Scientist: The target is CoA pyrophosphatase from Allobacillus: MKKEELLKRLESHQPDILGMPNTREHAVILPVIEKAEDLHILFEVRSQRMSRQPGEVCFPGGKIDSGETPQEAALREMHEEIGIHPDEVSFVRKLGMVTTPFGVKLHVFIGFLPSDLNLTLNPDEVEEVFSVPFTFFKNNPAIDHYIHMHMEPDEKFPTKDIPNGKNYKWQKVHYRENFYYYKNYVIWGLTALIVADFVERFQIR

The starting nanobody, numbered sequentially along its chain, is: QVQLVESGGGLVQPGRSLRLSCAASGYISSGSSMAWYRQAPGKQRELVASIFASGRTNYADSVKGRFTISRDNGKNTVYLQMNSLKPEDTAVYYCNVGLGDYWGQGTQVTVSS

Predicted complex (target, then binder):
């Protein structure tokens, strides 16, 4: 390859996170509703029939389809799951992105729903929806717990080819999990992480 | 706004039945669950039963087989049929709507010989 050829390819390059699969992107939306004199965050409880994370609390969202933006995916998924048309959602903004050591790449949006919601749940995906007032989050900081992880090289790992091979000191990782307990709901994982960041970043006090 | 009004509480002997009703004024989304909670004196409020938008129900272990939750979507009303009542069921019973987090004022149930 000649220098000029490589330079042409670099000119069209878009910076990205190196070493990450680019086929497993998801998008979620943090839906806000206005109730009386407080704002609420709307959550879903995943259907008991789902193969992954049945019964867990999450935001509306899912996999980004070919040819759509992350925002379009979040709004489409919310429409499919709870029946809110994208045109009914106002002030949609990107909050950011979450990445995890487990290869998750999650685009996070916020949007406002109409105060008189008319929902149509997809029973294959959603057991119920509920809402939590901002006042709850103001008065109840997330509780932190930790998952302790350690690396275990597999049988074919070439330990003899690396310095200090057999005695290599693998890092231990303490993965933090945020928890909220609201009525009989447990909000944790990426959902709680997003809420905890939102509450701190926007000073929901 | 939604207001919830419970009714049907009272004093009954052990082994008897009561039926609680909770009527909602205002709009309740069909996607929201409705539930009954109870609170005995000096104790925390606990979930008794839930009915989900799908019609699926969930019960506390202490009431399984004795209590039945149901809802009438046309009337925005949720019911709790309480059979084989025990003194341990004595509490104030509260109706709840999950979306919007609405609560009623409560109705007293007392089970005493």
């Amino acid at each position: 390859m000649k220098k000029e050829e490589l330079l042409k390819r670099l000119e069209s390059h878009q910076p990205d996170i190196l070493g990450m699969p680019n086929t497993r992107e998801h998008a979620v939306i943090l839906p806000v509703i206005e109730k009386a004199e407080d704002l609420h965050i709307l959550f879903e409880v995943r259907s008991q029939r789902m193969s992954r994370q049945p019964g867990e609390v999450c935001f509306p969202g899912g996999k980004i389809d070919s040819g759509e933006t992350p925002q379009e995916a979040a709004l489409r998924e919310m429409h499919e799951e709870i029946g809110i048309h994208p045109d009914e959602v106002s002030f949609v903004r990107k909050l950011g992105m979450v990445t995890t050591p487990f290869g998750v790449k999650l685009h996070v949006f916020i949007g406002f729903l109409p105060s008189d919601l008319n929902l149509t749940l997809n029973p294959d995906e959603v057991e119920e929806v509920f809402s939590v007032p901002f006042t709850f989050f103001k008065n109840n900081p997330a509780i932190d717990h930790y998952i302790h992880m350690h690396m275990e090289p597999d049988e074919k790992f070439p330990t003899k080819d690396i310095p200090n091979g057999k005695n290599y000191k693998w890092q231990k990782v303490h993965y933090r999990e945020n928890f909220y307990y609201y009525k009989n709901y447990v909000i944790w994982g990426l959902t709680a992480l997003i809420v905890a960041d939102f509450v701190e970043r926007f000073q929901i006090r | 706004q939604v207001q919830l009004v419970e009714s049907g509480g009272g004093l009954v002997q052990p082994g008897r039945s009561l039926r609680l009703s909770c009527a909602a004024s205002g709009y309740i989304s069909s996607g929201s669950s409705m539930a009954w909670y109870r609170q005995a004196p000096g104790k925390q409020r606990e979930l008794v039963a839930s009915i989900f938008a799908s019609g699926r129900t969930n019960y506390a272990d202490s009431v399984k087989g004795r209590f039945t939750i149901s809802r009438d979507n046309g009337k925005n009303t949720v019911y709790l049929q309480m059979n084989s009542l025990k003194p341990e069921d004595t509490a104030v019973y509260y109706c709840n709507v999950g979306l919007g987090d609405y609560w009623g004022q409560g109705t007293q149930v007392t089970v005493s010989s």

Colleague: Every structure and binding verdict here comes from computation, not measurement.

Scientist: What does G100->Y do in the binder's CDR3?

Colleague: It is predicted to be beneficial. Glycine offers just a backbone hydrogen bond to target S131. Tyrosine keeps that, packs against target I33, K35 and L117, and adds hydrogen bonds with K35 and the S115 backbone. Binder Y27 loses its bond to the target L117 backbone, but filling a partly hydrophobic surface probably outweighs this. The variant becomes the reference, our basis for comparison.

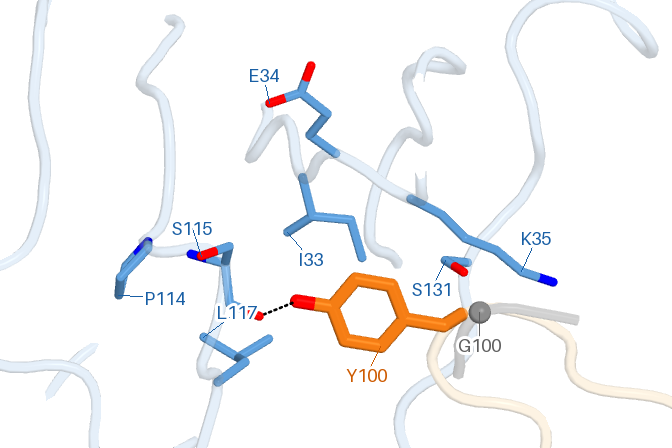
G100->Y near target I33, K35, L117 and S131, with the old side chain gray, the new one orange and target residues blue. In every panel, a dashed line is a polar contact in that particular model; the discussion ignores those that don't recur across predictions.

Scientist: And G31->Y, in CDR1?

Colleague: The calculation strongly disfavors it. The glycine only grazes target L121, and with tyrosine the binder has no reliable docked position. That leaves no new contacts to explain the result.

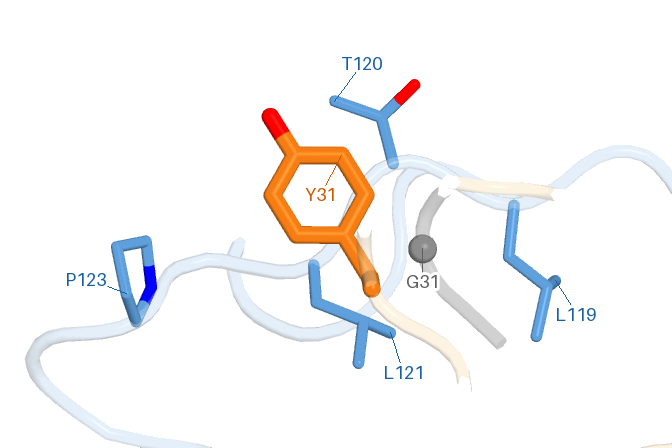
G31->Y beside target L119, L121 and P123.

Scientist: What about S29->I in CDR1 together with Y100->G?

Colleague: The pair is far inferior by the score. Isoleucine lacks the hydroxyl of binder S29, which hydrogen-bonds to the target L119 backbone, and glycine gives up the ring that rests on target I33, K35 and L117. The complex becomes uncertain, and either loss could contribute.

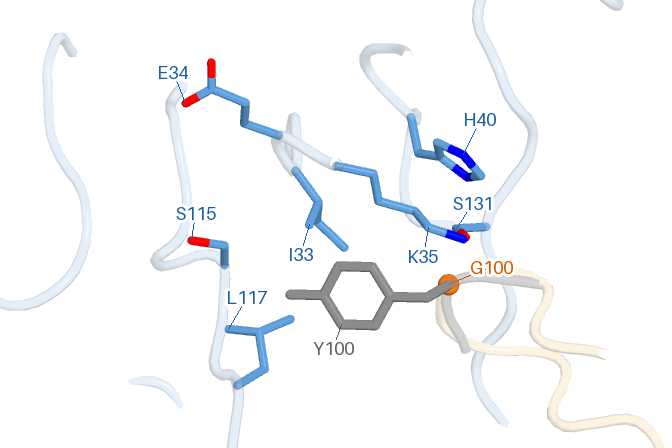
Y100->G with target I33, K35, S115 and L117.

Scientist: How does S32->T fare in CDR1?

Colleague: It is predicted to be harmful. The serine has no consistent contact with the target, yet the threonine variant cannot be placed confidently. A branched side chain might alter the loop's shape, though the contacts give no answer.

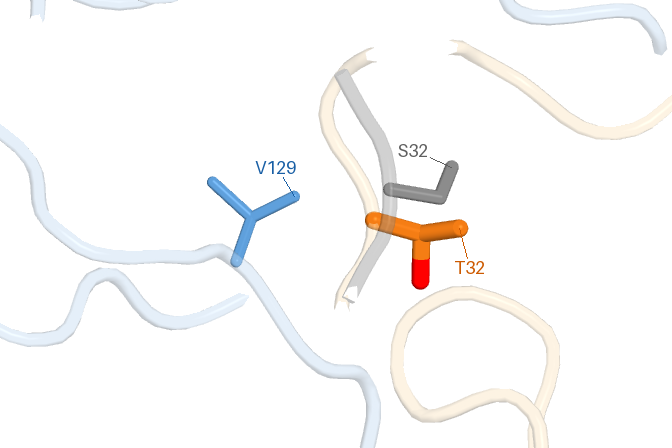
S32->T next to target V129.

Scientist: Suppose G31->Y is combined with A53->F in CDR2?

Colleague: That is predicted to be highly deleterious. Binder G31 and A53 only brush target L121 and E127, respectively, and with both rings no dependable complex emerges. Y31 alone already fares badly in this reference, so we cannot tell what the phenylalanine does.

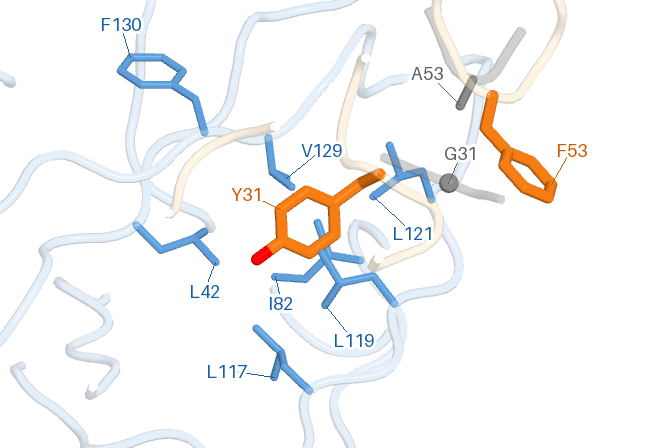
The G31->Y, A53->F variant laid onto the earlier design's pose, near target L119, L121 and V129.

Scientist: Back in CDR3, what happens with D101->T?

Colleague: By the score, it is much inferior. The aspartate forms a salt bridge with target K183, a hydrogen bond with Y182 and a backbone hydrogen bond with K35. Threonine has no charge to pair with the lysine, which may be why the model no longer settles on a binding arrangement.

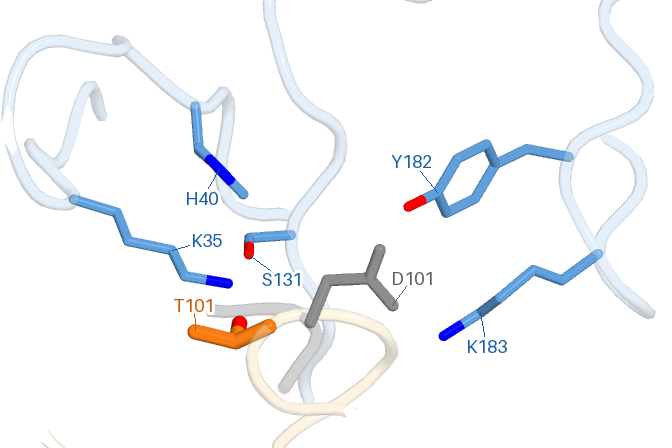
The D101->T variant laid onto the earlier design's pose, with target K35, Y182 and K183.

Scientist: And F52->H in CDR2 along with G98->Y in CDR3?

Colleague: The calculation favors this pair. Phenylalanine lies against target E127 and E128, whereas histidine both packs against E128 and hydrogen-bonds to it. At binder position 98, a backbone hydrogen bond with target S131 gives way to tyrosine packing on target K183 and Y185.

Elsewhere, binder A53 gains packing with target E128, and binder Y100 with target E34. Binder S33 stops packing on target E128, and framework Y37 loses contact with target K183 and N184. This variant cannot divide the credit, and both replacements enter the reference.

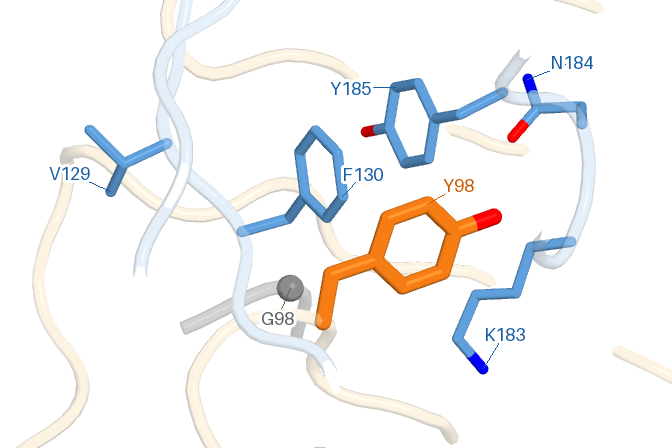
G98->Y among target F130, K183, N184 and Y185.

Scientist: What does the neighboring L99->W do?

Colleague: It is predicted to be very harmful. Leucine nestles against target L42, V129 and F130, a hydrophobic patch on the strands. Tryptophan is also hydrophobic but may be too bulky there, and the variant has no trustworthy placement.

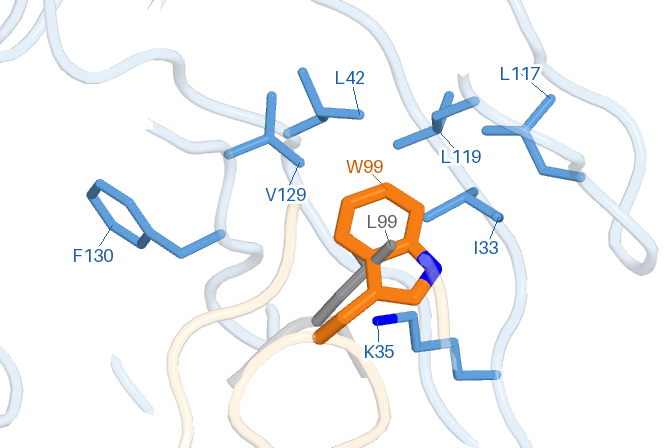
L99->W facing target L42, V129 and F130.

Scientist: How about R56->L in CDR2?

Colleague: This one is disfavored by the calculation. Arginine makes a salt bridge with target E127, which leucine scarcely reaches, and binder A53 also loses its packing on target E128. This acidic stretch appears to suit a long, positive side chain better than a shorter, nonpolar one.

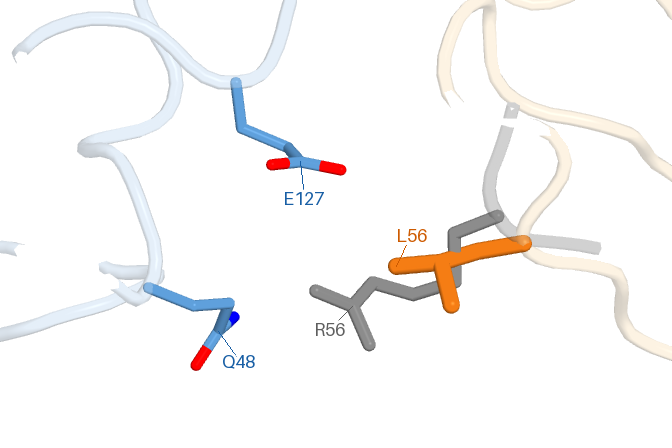
R56->L with target Q48 and E127.

Scientist: What is the outcome for Y102->T in CDR3?

Colleague: A large deleterious effect is predicted. The tyrosine packs against target K35, and with threonine the docking is unresolved. A ring can cover the hydrocarbon part of a lysine, and threonine is probably too small to do so.

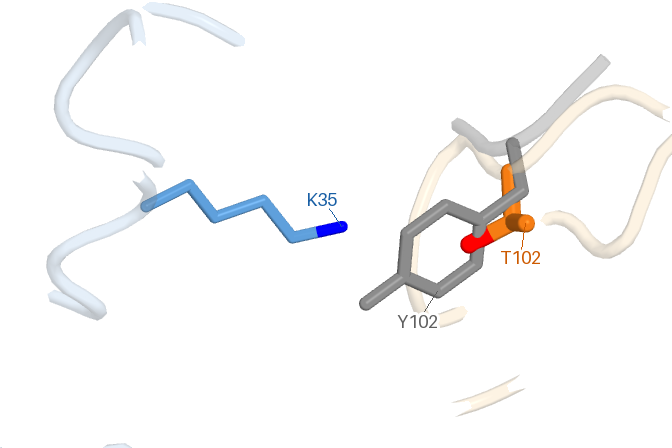
Y102->T beside target K35.

Scientist: Binder Y98 sits by a target lysine too. What about Y98->D?

Colleague: It is strongly disfavored. Aspartate could in principle pair with target K183, but it removes the ring that packs on K183 and Y185, and no convincing complex forms in the model. A nearby opposite charge seems a poor substitute for that packing.

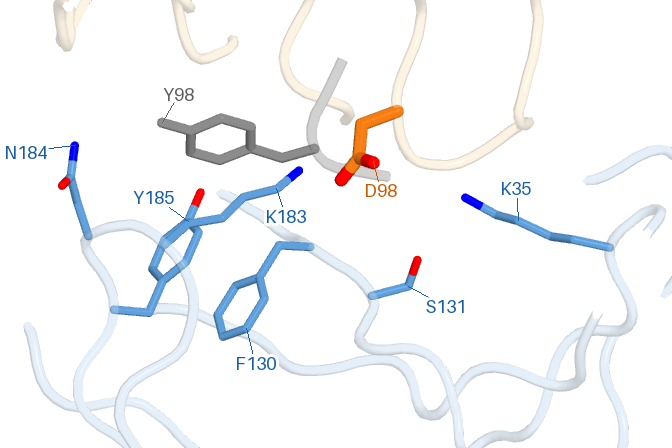
Y98->D near target K183 and Y185.

Scientist: And the reverse charge, Y98->K?

Colleague: That is also far inferior by the score, with no reliable placement. Lysine is longer but has no flat face to present to target K183 and Y185. Since both charges fare badly, I infer that this site prefers an uncharged ring to either.

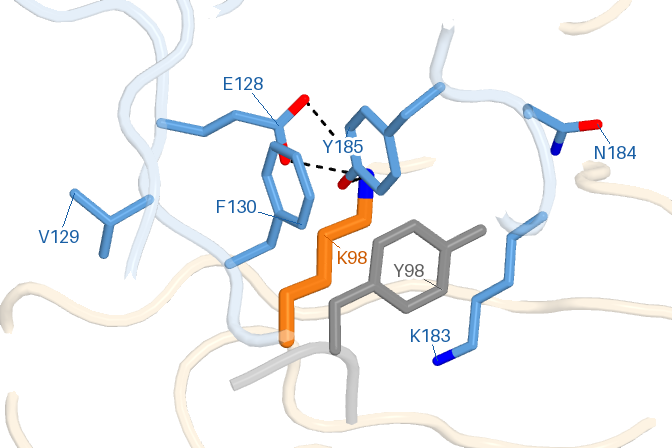
Y98->K with target E128, K183 and Y185.

Scientist: What if H52->F restores the original CDR2 residue?

Colleague: The reversal is predicted to be harmful. Phenylalanine packs on target E127 and E128 again but cannot make histidine's hydrogen bond to E128. This isolates position 52: with binder Y98 present, histidine is preferred, probably because its polar ring suits the carboxylate.

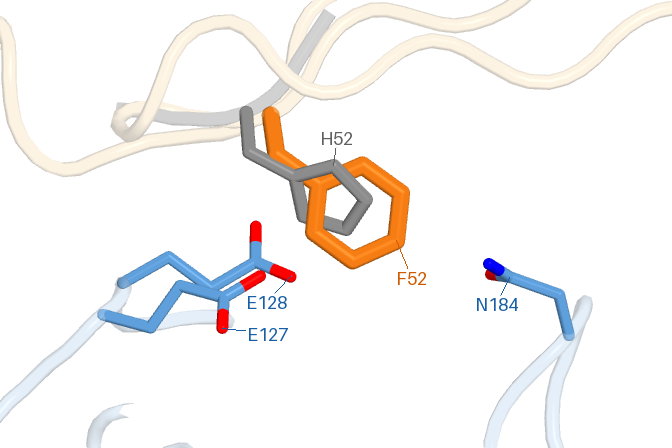
H52->F beside target E127 and E128.

Scientist: How does L99->M compare in CDR3?

Colleague: The calculation disfavors it heavily. Leucine's packing on target L42, V129 and F130 gives way to an uncertain complex, even though methionine is similar in size. Taken with tryptophan, this suggests the patch needs leucine's compact, branched shape as well as a hydrophobic surface.

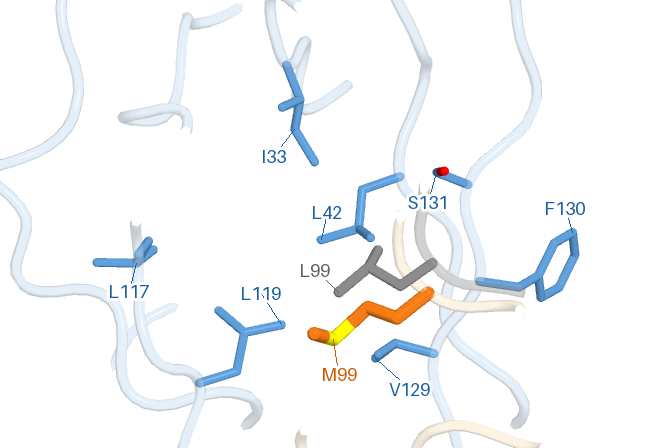
L99->M among target L42, V129 and F130.

Scientist: And G31->Y in the current reference?

Colleague: Here it is predicted to be highly beneficial. In this reference, the glycine already makes a backbone-to-backbone hydrogen bond with target V129. Tyrosine keeps it, packs on target L119 and L121, and hydrogen-bonds to the L119 backbone. Binder S32 gains a hydrogen bond to the target V129 backbone, and the backbones of binder S33 and A53 bond to target E128. Binder Y100 loses its packing on target E34. This variant becomes the reference.

The same replacement is strongly disfavored before binder H52 and Y98 are present. Together they may seat CDR1 so that the ring can lie against the two leucines.

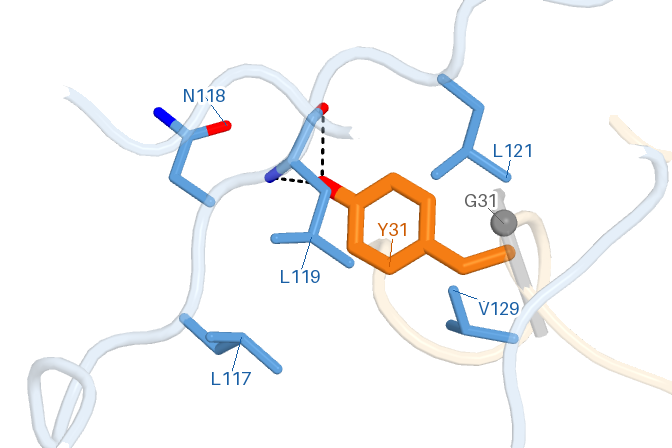
G31->Y with target L119, L121 and V129.

Scientist: Which design is best overall?

Colleague: The one carrying G31->Y, F52->H, G98->Y and G100->Y. It is far superior to the start by the score, and its interface is predicted with confidence.

Its sequence is: QVQLVESGGGLVQPGRSLRLSCAASGYISSYSSMAWYRQAPGKQRELVASIHASGRTNYADSVKGRFTISRDNGKNTVYLQMNSLKPEDTAVYYCNVYLYDYWGQGTQVTVSS

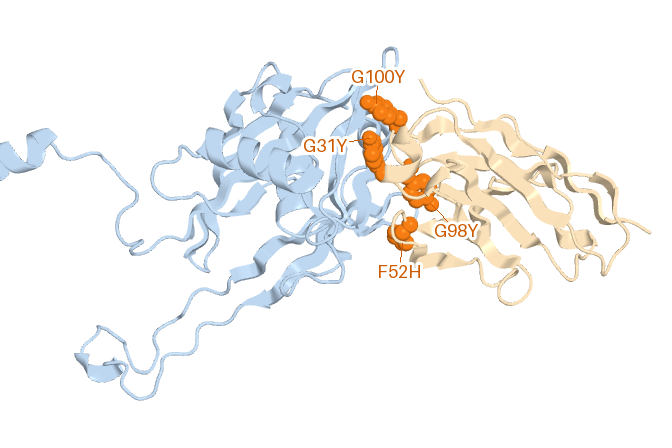
The whole final complex, with the target pale blue, the binder pale orange and side chains that differ from the start as orange spheres.

Scientist: What does this target want from a binder?

Colleague: The predictions favor rings that combine packing with hydrogen bonds: binder Y31 against the target's L119 and L121 loop, and binder Y100 against target I33, K35 and L117. Binder Y98 and Y102 add aromatic packing on target K183 and K35, respectively. Binder position 99 is best left as leucine, which in the final model meets target L117, V129 and F130.

The charged parts of the target call for matching partners: binder H52 for target E128, binder R56 for target E127, and binder D101 for target K183.

The predictions argue against removing those salt bridges, putting a charge at binder position 98, shrinking Y102 or exchanging L99 for tryptophan or methionine. Even adding a methyl group to binder S32 is disfavored where it is tried. They also show that context matters, since tyrosine at binder position 31 is favored only with H52 and Y98 in place.